The target is a DUF721 domain-containing protein from Xanthomonadales: MARYPALGETLQDMPSLAALVAEARRIGDLDQRLRAVLPPRLAAQCRLANCRDGQLVFLARTPEWASKLRLSSRQLLDEAKLALAVEDLRLTVKVARPDANSPFA

The starting design is an 88-residue minibinder with three helices: MSEKEFKEALKKLNKKIEDKLKDGFSTESIYKAADAAEEMLKEVLKKTKGDSKEEKEYKKYFKEILKMLKELKKEFGEVAKAAEEASQ

In silico complex, binder last:
Amino acid sequence: MARYPALGETLQDMPSLAALVAEARRIGDLDQRLRAVLPPRLAAQCRLANCRDGQLVFLARTPEWASKLRLSSRQLLDEAKLALAVEDLRLTVKVARPDANSPFA
Amino acid sequence: MSEKEFKEALKKLNKKIEDKLKDGFSTESIYKAADAAEEMLKEVLKKTKGDSKEEKEYKKYFKEILKMLKELKKEFGEVAKAAEEASQ
């Protein structure tokens, strides 16, 4: 779990830094919340990358894990809609390159 | 570094972060904003030369920001790089 200093009290002159920290916390919390609704082995092979323009984007380690994640899309999207208070959201799954340093462990 | 220079450095750092953020949220935006801010802050720290009580406090403040930026980069760097490469 990322532990950021409580910068809001000391950085009233830096609203964009405060916004950056808040956004990072939001993404991290959302990633943890959403992956918690997945089977643990699948969750370990996936990471939240972003959520823009009504699209929730996840990164999967391999095409096979991406296929499994897509099969869980309804459960994932239902939780994301609750977390984000939105009614319309679509899942996009991207597959990591085989030679990338792995964010998955 | 004077108080005026300190406040100007904070204003420039804040603007750099603002310029790198985008609509919505993404790990790429967080990483790029933290990386750009870290680069700027390292240059500001090189220019913070004095040993006065005030300058020591300014330097401490900048170092705390720098530590936080490094932690953000560490947390999001691998996901951001992998997601960007996958989108190509």
């Amino acid at each position: 779990m990322a532990r950021y200093p409580a910068l809001g009290e000391t950085l009233q002159d830096m609203p964009s830094l405060a916004a950056l920290v808040a956004e990072a916390r939001r993404i991290g919390d959302l990633d943890q919340r959403l992956r918690a609704v997945l089977p643990p082995r699948l969750a370990a092979q996936c990471r939240l990358a972003n959520c823009r323009d009504g699209q929730l984007v996840f990164l999967a380690r391999t095409p096979e894990w991406a296929s499994k994640l897509r099969l869980s899309s309804r459960q994932l999207l239902d939780e994301a809609k609750l977390a984000l208070a939105v009614e319309d959201l679509r899942l996009t799954v991207k597959v990591a390159r085989p030679d990338a340093n792995s964010p998955f462990a | 570094m004077s108080e005026k220079e300190f406040k100007e450095a904070l204003k420039k750092l804040n603007k750099k972060i603002e310029d790198k953020l985008k609509d919505g949220f993404s790990t790429e935006s967080i990483y790029k904003a933290a990386d750009a801010a870290e680069e700027m802050l390292k240059e500001v720290l090189k220019k913070t030369k004095g040993d006065s009580k005030e300058e020591k406090e300014y330097k401490k403040y900048f170092k705390e920001i720098l530590k936080m930026l490094k932690e953000l980069k560490k947390e999001f760097g691998e996901v951001a790089k992998a997601a960007e490469e996958a989108s190509q």

Binder I17, L21, I30, M68, L72 and F76 cover a helical face of the target that includes L17, L20, A24 and I27. The binder's F25 to T27 stretch meets a target strand around A49 and N50, and the end of its third helix reaches target K94 and P103. All structures here are predicted, and every shift in binding is a model's estimate rather than a measurement.

Round 1 makes F76->K, E78->D and S87->T, and computed binding goes down. Lysine hydrogen-bonds to the backbone of target A24 but gives up the ring's contact with target I27, plausibly a poor trade on a nonpolar patch. D78 still touches target P103, and T87 adds a backbone bond to target V95.

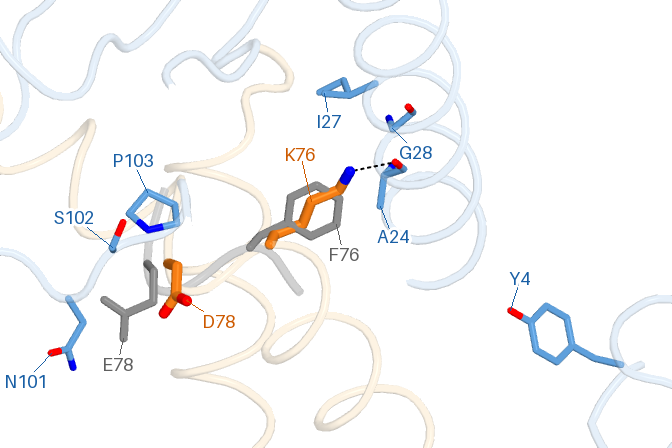
F76->K and E78->D near target A24, I27 and P103, with old side chains gray, new ones orange and target residues blue. Each close-up shows one of several predicted models, with close polar atoms joined by dashes; the text follows the consensus of the predictions, so the two can differ.

Round 2 combines N14->D, S26->G, E78->P and A83->V, and predicted affinity rises. D14 bonds to target S16 and the backbones of S16 and L17, a natural role for aspartate near the start of a helix. V83 packs against target A49 and L59, which alanine only grazed. G26 loosens contact with target N50, while P78 stays on target P103. No single change can claim the gain, and all four enter the running best.

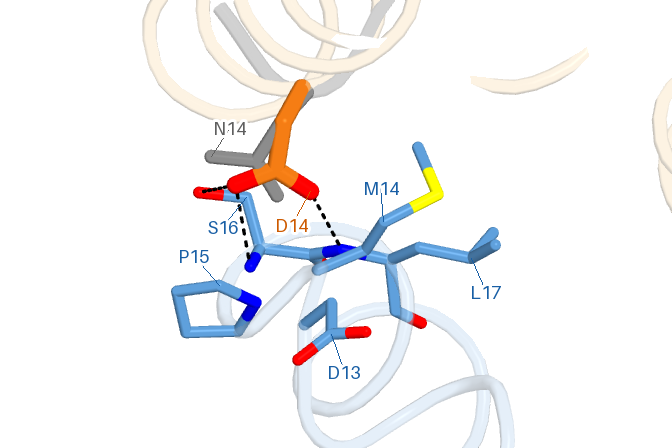
N14->D beside target M14, S16 and L17.

Round 3 tries D14->N and V79->T, leaving computed binding level. Asparagine loses the bond to target L17 but keeps bonding to S16, and threonine trades target R47 for A49. The charge at binder position 14 seems dispensable. Neither change is kept.

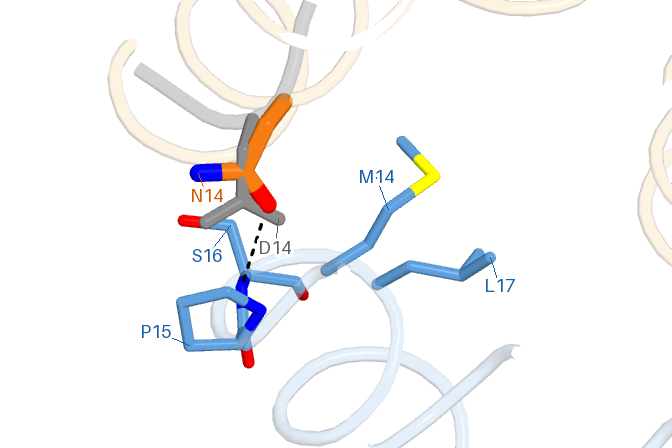
D14->N beside target P15, S16 and L17.

In round 4, S29->G with K60->A outperforms the running best in silico. Neither position steadily touches the target, before or after, so any effect is presumably indirect. Elsewhere, binder I30 gains contact with target I27, and Y61 rearranges its hydrogen bond to target T10. Both changes carry forward.

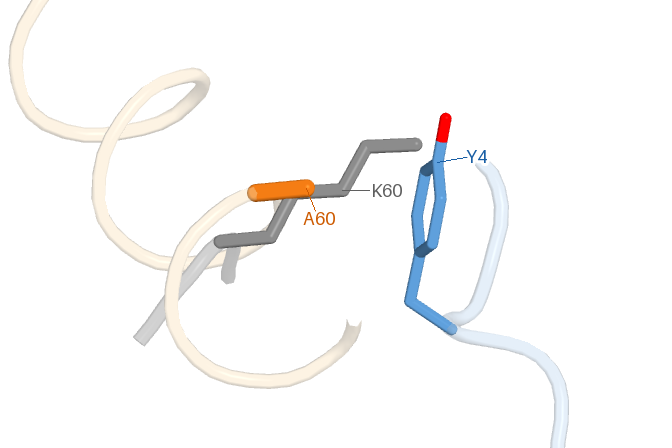
K60->A, shown with target Y4.

Round 5 brings L10->V, E18->D, F25->V and A82->D, for a large predicted loss. The first three keep their partners, but D82 leaves target P103 for L59 and R97. Placing a charge against leucine may be costly, and binder I30 also loses target I27. The running best stands.

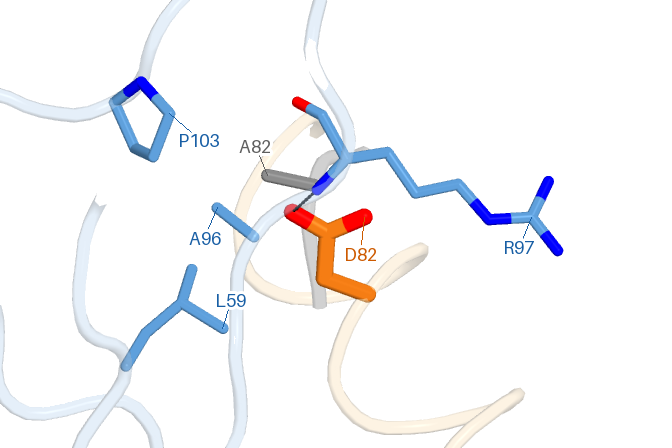
A82->D among target L59, R97 and P103.

With A34->E, E57->H and F76->H in round 6, predicted affinity falls sharply. Glutamate presses on target L20, which alanine barely reached, and histidine 76 keeps target A24 and I27 while adding a hydrogen bond. Both put polar groups on a hydrophobic face, a likely penalty for shedding water. Binder position 57 stays out of contact.

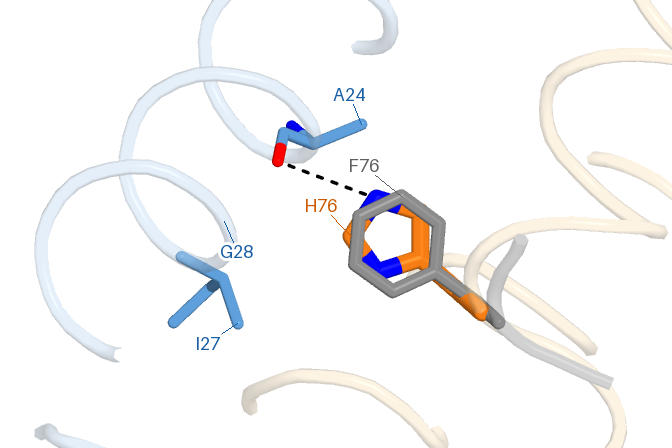
F76->H next to target A24 and I27.

Round 7 introduces D14->I, G26->Y, M68->Y and A86->Y, and computed binding drops steeply. The model cannot place this binder with confidence, so the new contacts are unknown. Three added tyrosines may crowd sites that previously fitted against target N50, V21 and K94.

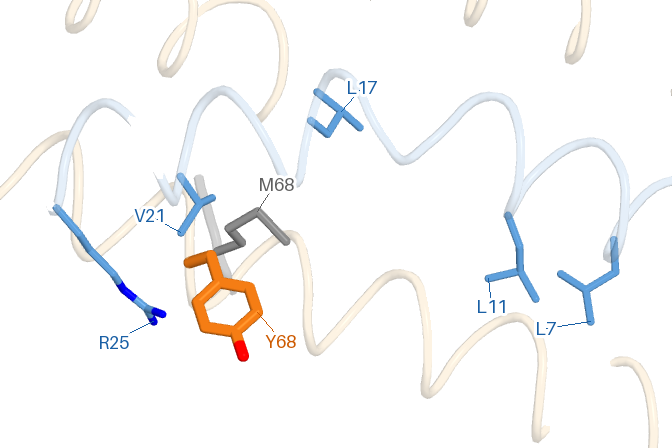
M68->Y with target L7, L17 and V21.

Round 8, with L10->F, I17->L, L21->A and G26->D, is computed to be unfavorable. Binder positions 17 and 21 both let go of target L20, suggesting that this leucine needs close nonpolar cover. F10 moves from target M14 to Y4, and D26 touches target N50 without glycine's backbone bond.

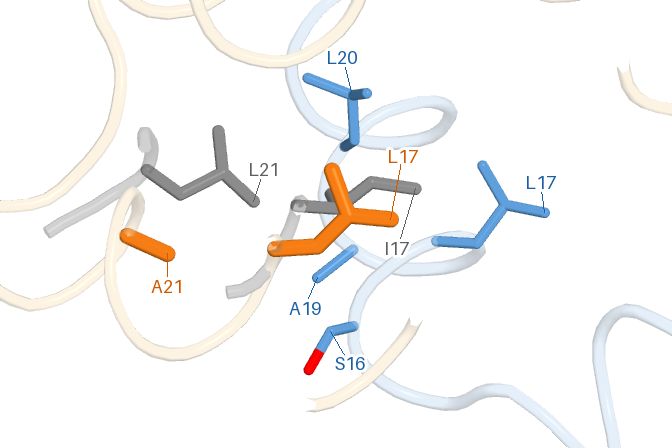
I17->L and L21->A around target L17, A19 and L20.

Round 9 makes F25->S, T27->A and S87->N, and computed binding goes up. Serine exchanges packing on target R52 for a hydrogen bond to N50. Alanine keeps the backbone pairing with target A49 despite losing threonine's extra bond. Asparagine swaps a backbone bond to target V95 for bonding and packing with K94. Small polar groups may suit these strand sites, and all three changes join the running best.

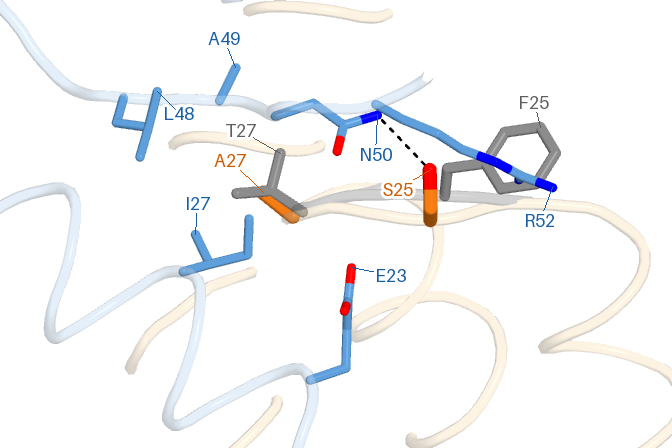
T27->A and F25->S near target A49, N50 and R52.

In round 10, E18->V, S25->R, A34->I and N87->L underperform badly in silico. The hydrogen bonds to target N50 and K94 from positions 25 and 87 disappear, and arginine lies against target R52, where like charges may repel. V18 and I34 add packing on target S16 and L20, but binder I17 loses target L17.

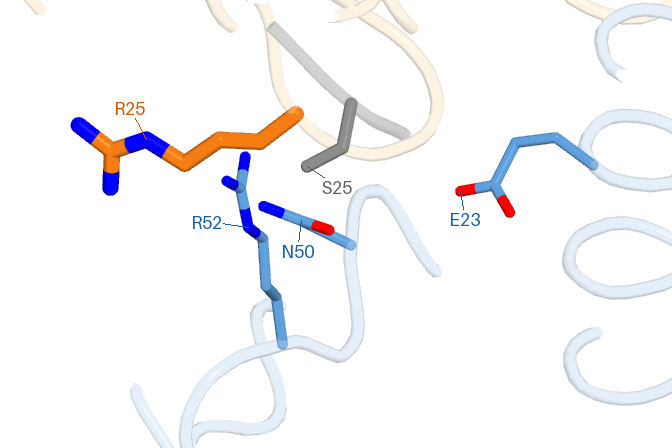
S25->R near target N50 and R52.

Round 11 tests L10->V, D14->N, Y61->F and M68->I, and predicted affinity holds steady. N14 again bonds to target S16, F61 packs on target T10 without a hydroxyl, and I68 keeps target L17 while trading V21 for P5 and L7. V10 only brushes target M14. These conservative swaps appear tolerated but are not kept.

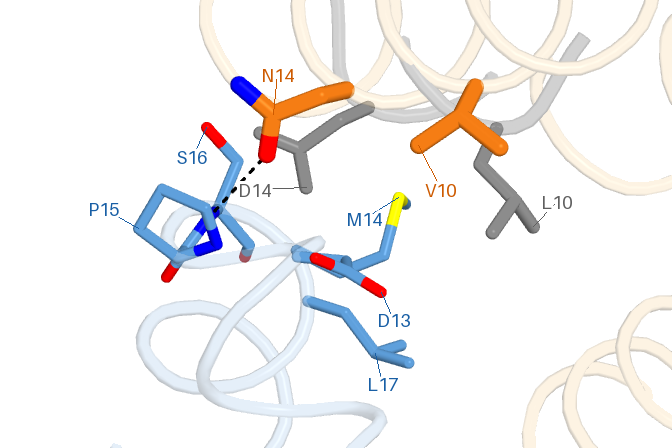
D14->N and L10->V beside target M14 and S16.

Round 12 applies L13->R, L21->R and M68->Q, giving a predicted loss. R13 leaves target M14, R21 leaves target L20, and Q68 shifts from target L17 and V21 toward Y4, A6 and L7. The polar replacements seem to uncover the hydrophobic face.

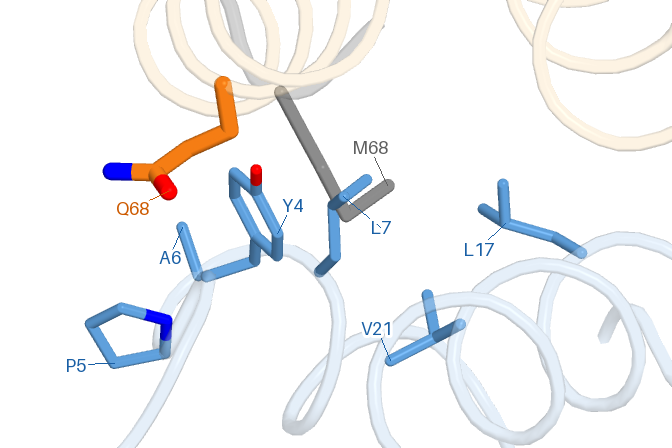
M68->Q with target Y4, L7, L17 and V21.

After L10->F, I30->P and V83->M in round 13, computed binding goes far down. F10 and P30 retain their partners, and M83 adds target A49 and K94, so packing alone does not explain it. Proline may distort the binder's second helix, and binder G26 and N87 lose hydrogen bonds to target E23 and K94.

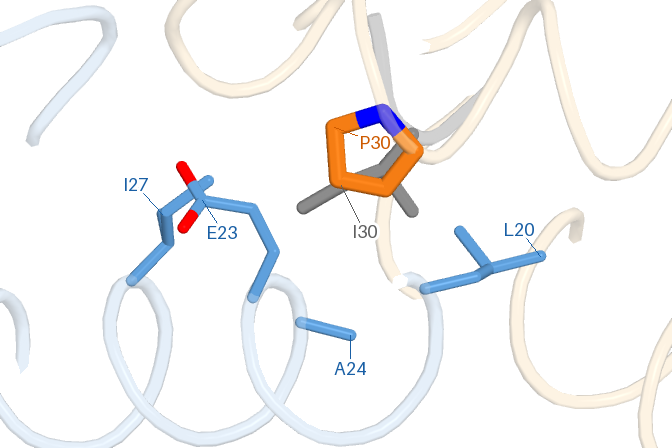
I30->P facing target L20, E23, A24 and I27.

Round 14, comprising G26->H, E64->L, V83->I and E85->D, is computed to be strongly unfavorable. Histidine bonds to target R52 but forfeits glycine's backbone bonds to target E23 and N50, and binder I30 loses target I27. A side chain here may disturb the loop's fit. I83 widens its packing, D85 loses a backbone bond to target R97, and L64 remains peripheral.

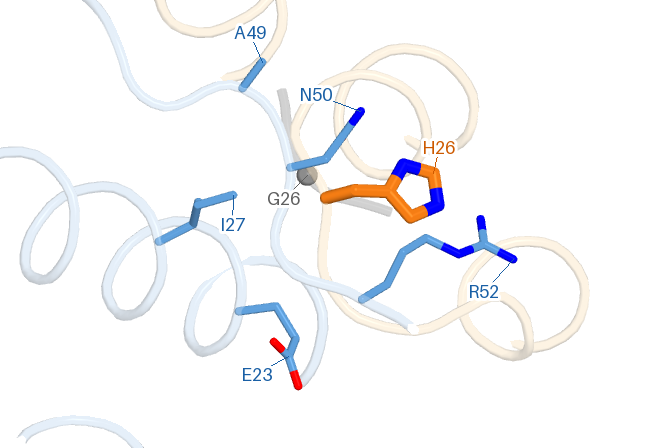
G26->H among target E23, N50 and R52.

Round 15 makes D14->M, P78->Q and A82->I, and predicted affinity falls. Methionine keeps only a backbone bond to target S16, Q78 stays on target P103, and I82 adds target A96 and A100. Binder L13 loses target M14 and Y61 its bond to target T10, but the cause is not isolated.

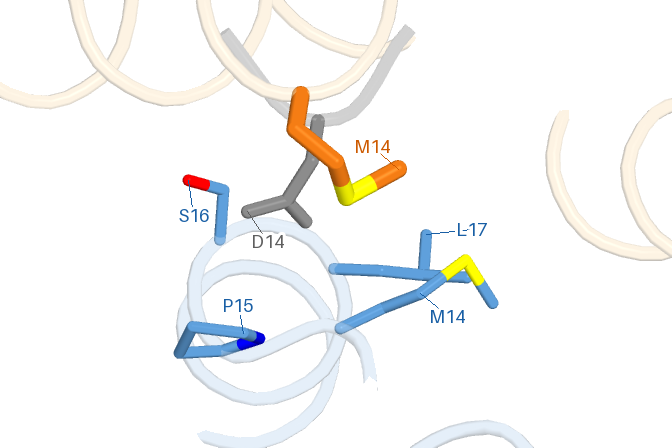
D14->M beside target M14, S16 and L17.

In round 16, L10->E, Y61->F and I65->V perform on a par with the running best in silico and are left behind. E10 still touches target M14, F61 replaces a hydrogen bond with broader packing, and V65 loses target T10 but holds L17. This edge of the interface looks forgiving.

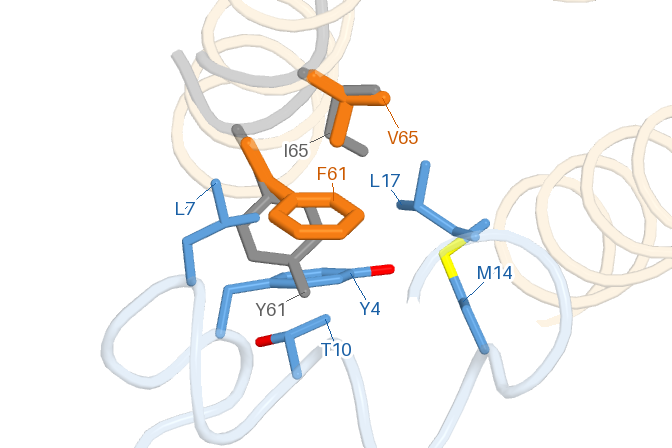
Y61->F and I65->V near target L7, T10, M14 and L17.

Round 17 pairs I30->S with A82->M, and the predicted loss is large. Isoleucine packed on target L20, E23, A24 and I27, whereas serine barely reaches the first three. Methionine keeps target L59 and P103 and adds A96. The lost packing is the likelier cause, though crowding at binder position 82 may contribute.

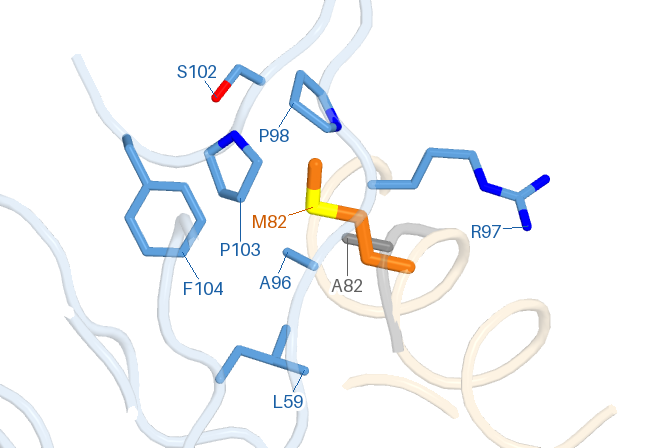
A82->M among target L59, A96 and P103.

Round 18 tries D14->L, E71->G and N87->D, with computed binding about unchanged. Leucine gives up aspartate's side-chain bonds, G71 releases target M1, and D87 forms a salt bridge with target K94. Losses and gains may cancel, or each may matter little. The running best stays.

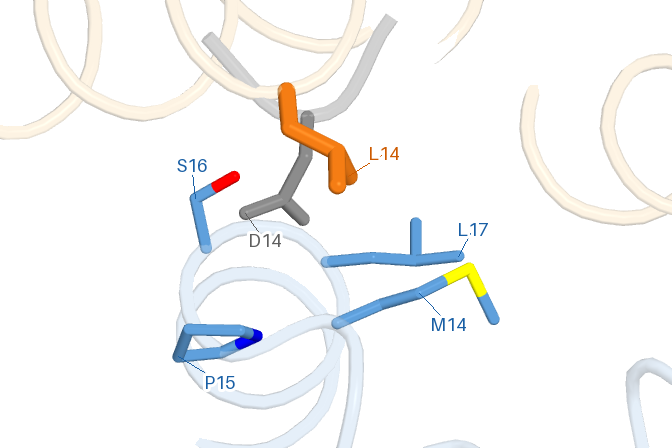
D14->L beside target M14, S16 and L17.

Round 19 combines E18->S, S25->Y, Y61->T and V83->Y, and predicted affinity barely moves. Y25 trades the bond to target N50 for packing on R52, while S18 and T61 only graze the target. Y83 leaves target L59 for A49, V57 and K94, so bulk alone at position 83 is unlikely to explain the earlier losses.

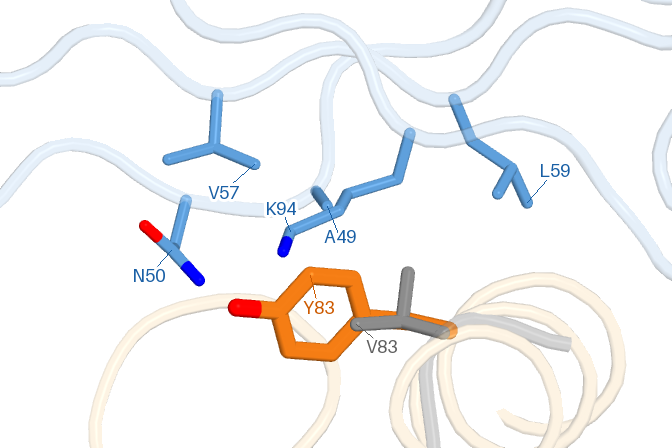
V83->Y among target A49, V57, L59 and K94.

The overall best is the round 9 design, predicted with a confident interface and far stronger computed binding than the start. It carries N14->D, F25->S, S26->G, T27->A, S29->G, K60->A, E78->P, A83->V and S87->N: MSEKEFKEALKKLDKKIEDKLKDGSGAEGIYKAADAAEEMLKEVLKKTKGDSKEEKEYKAYFKEILKMLKELKKEFGPVAKAVEEANQ

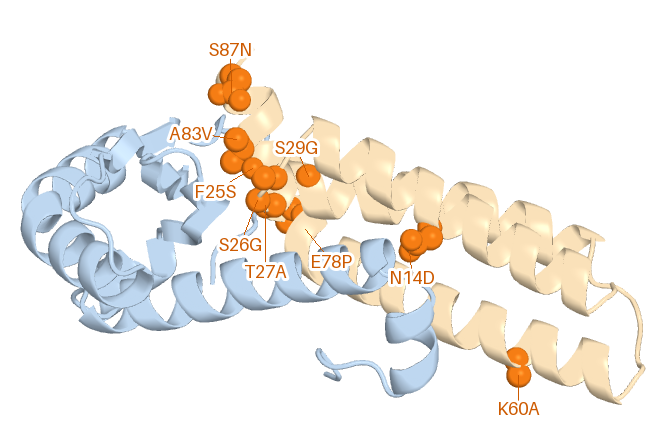
The final complex, with the target pale blue, the binder pale orange and side chains that differ from the start as orange spheres.

Because changes came in groups, the lessons are inferences. The predictions favor hydrophobic cover over target L17, L20, V21, A24 and I27, supplied by binder I17, L21, I30 and F76, with methionine or isoleucine at 68. Along the target strand they favor glycine at binder position 26 and backbone pairing between position 27 and target A49. Alanine suits binder positions 34 and 82, and asparagine or aspartate at 87 suits target K94. Binder position 14 accepts aspartate, asparagine or leucine, and positions 10, 25, 61 and 83 allow some variety. The computed losses argue against polar or charged groups on the hydrophobic face, proline or serine at binder position 30, arginine facing target R52, and added bulk at binder positions 26, 34 and 82.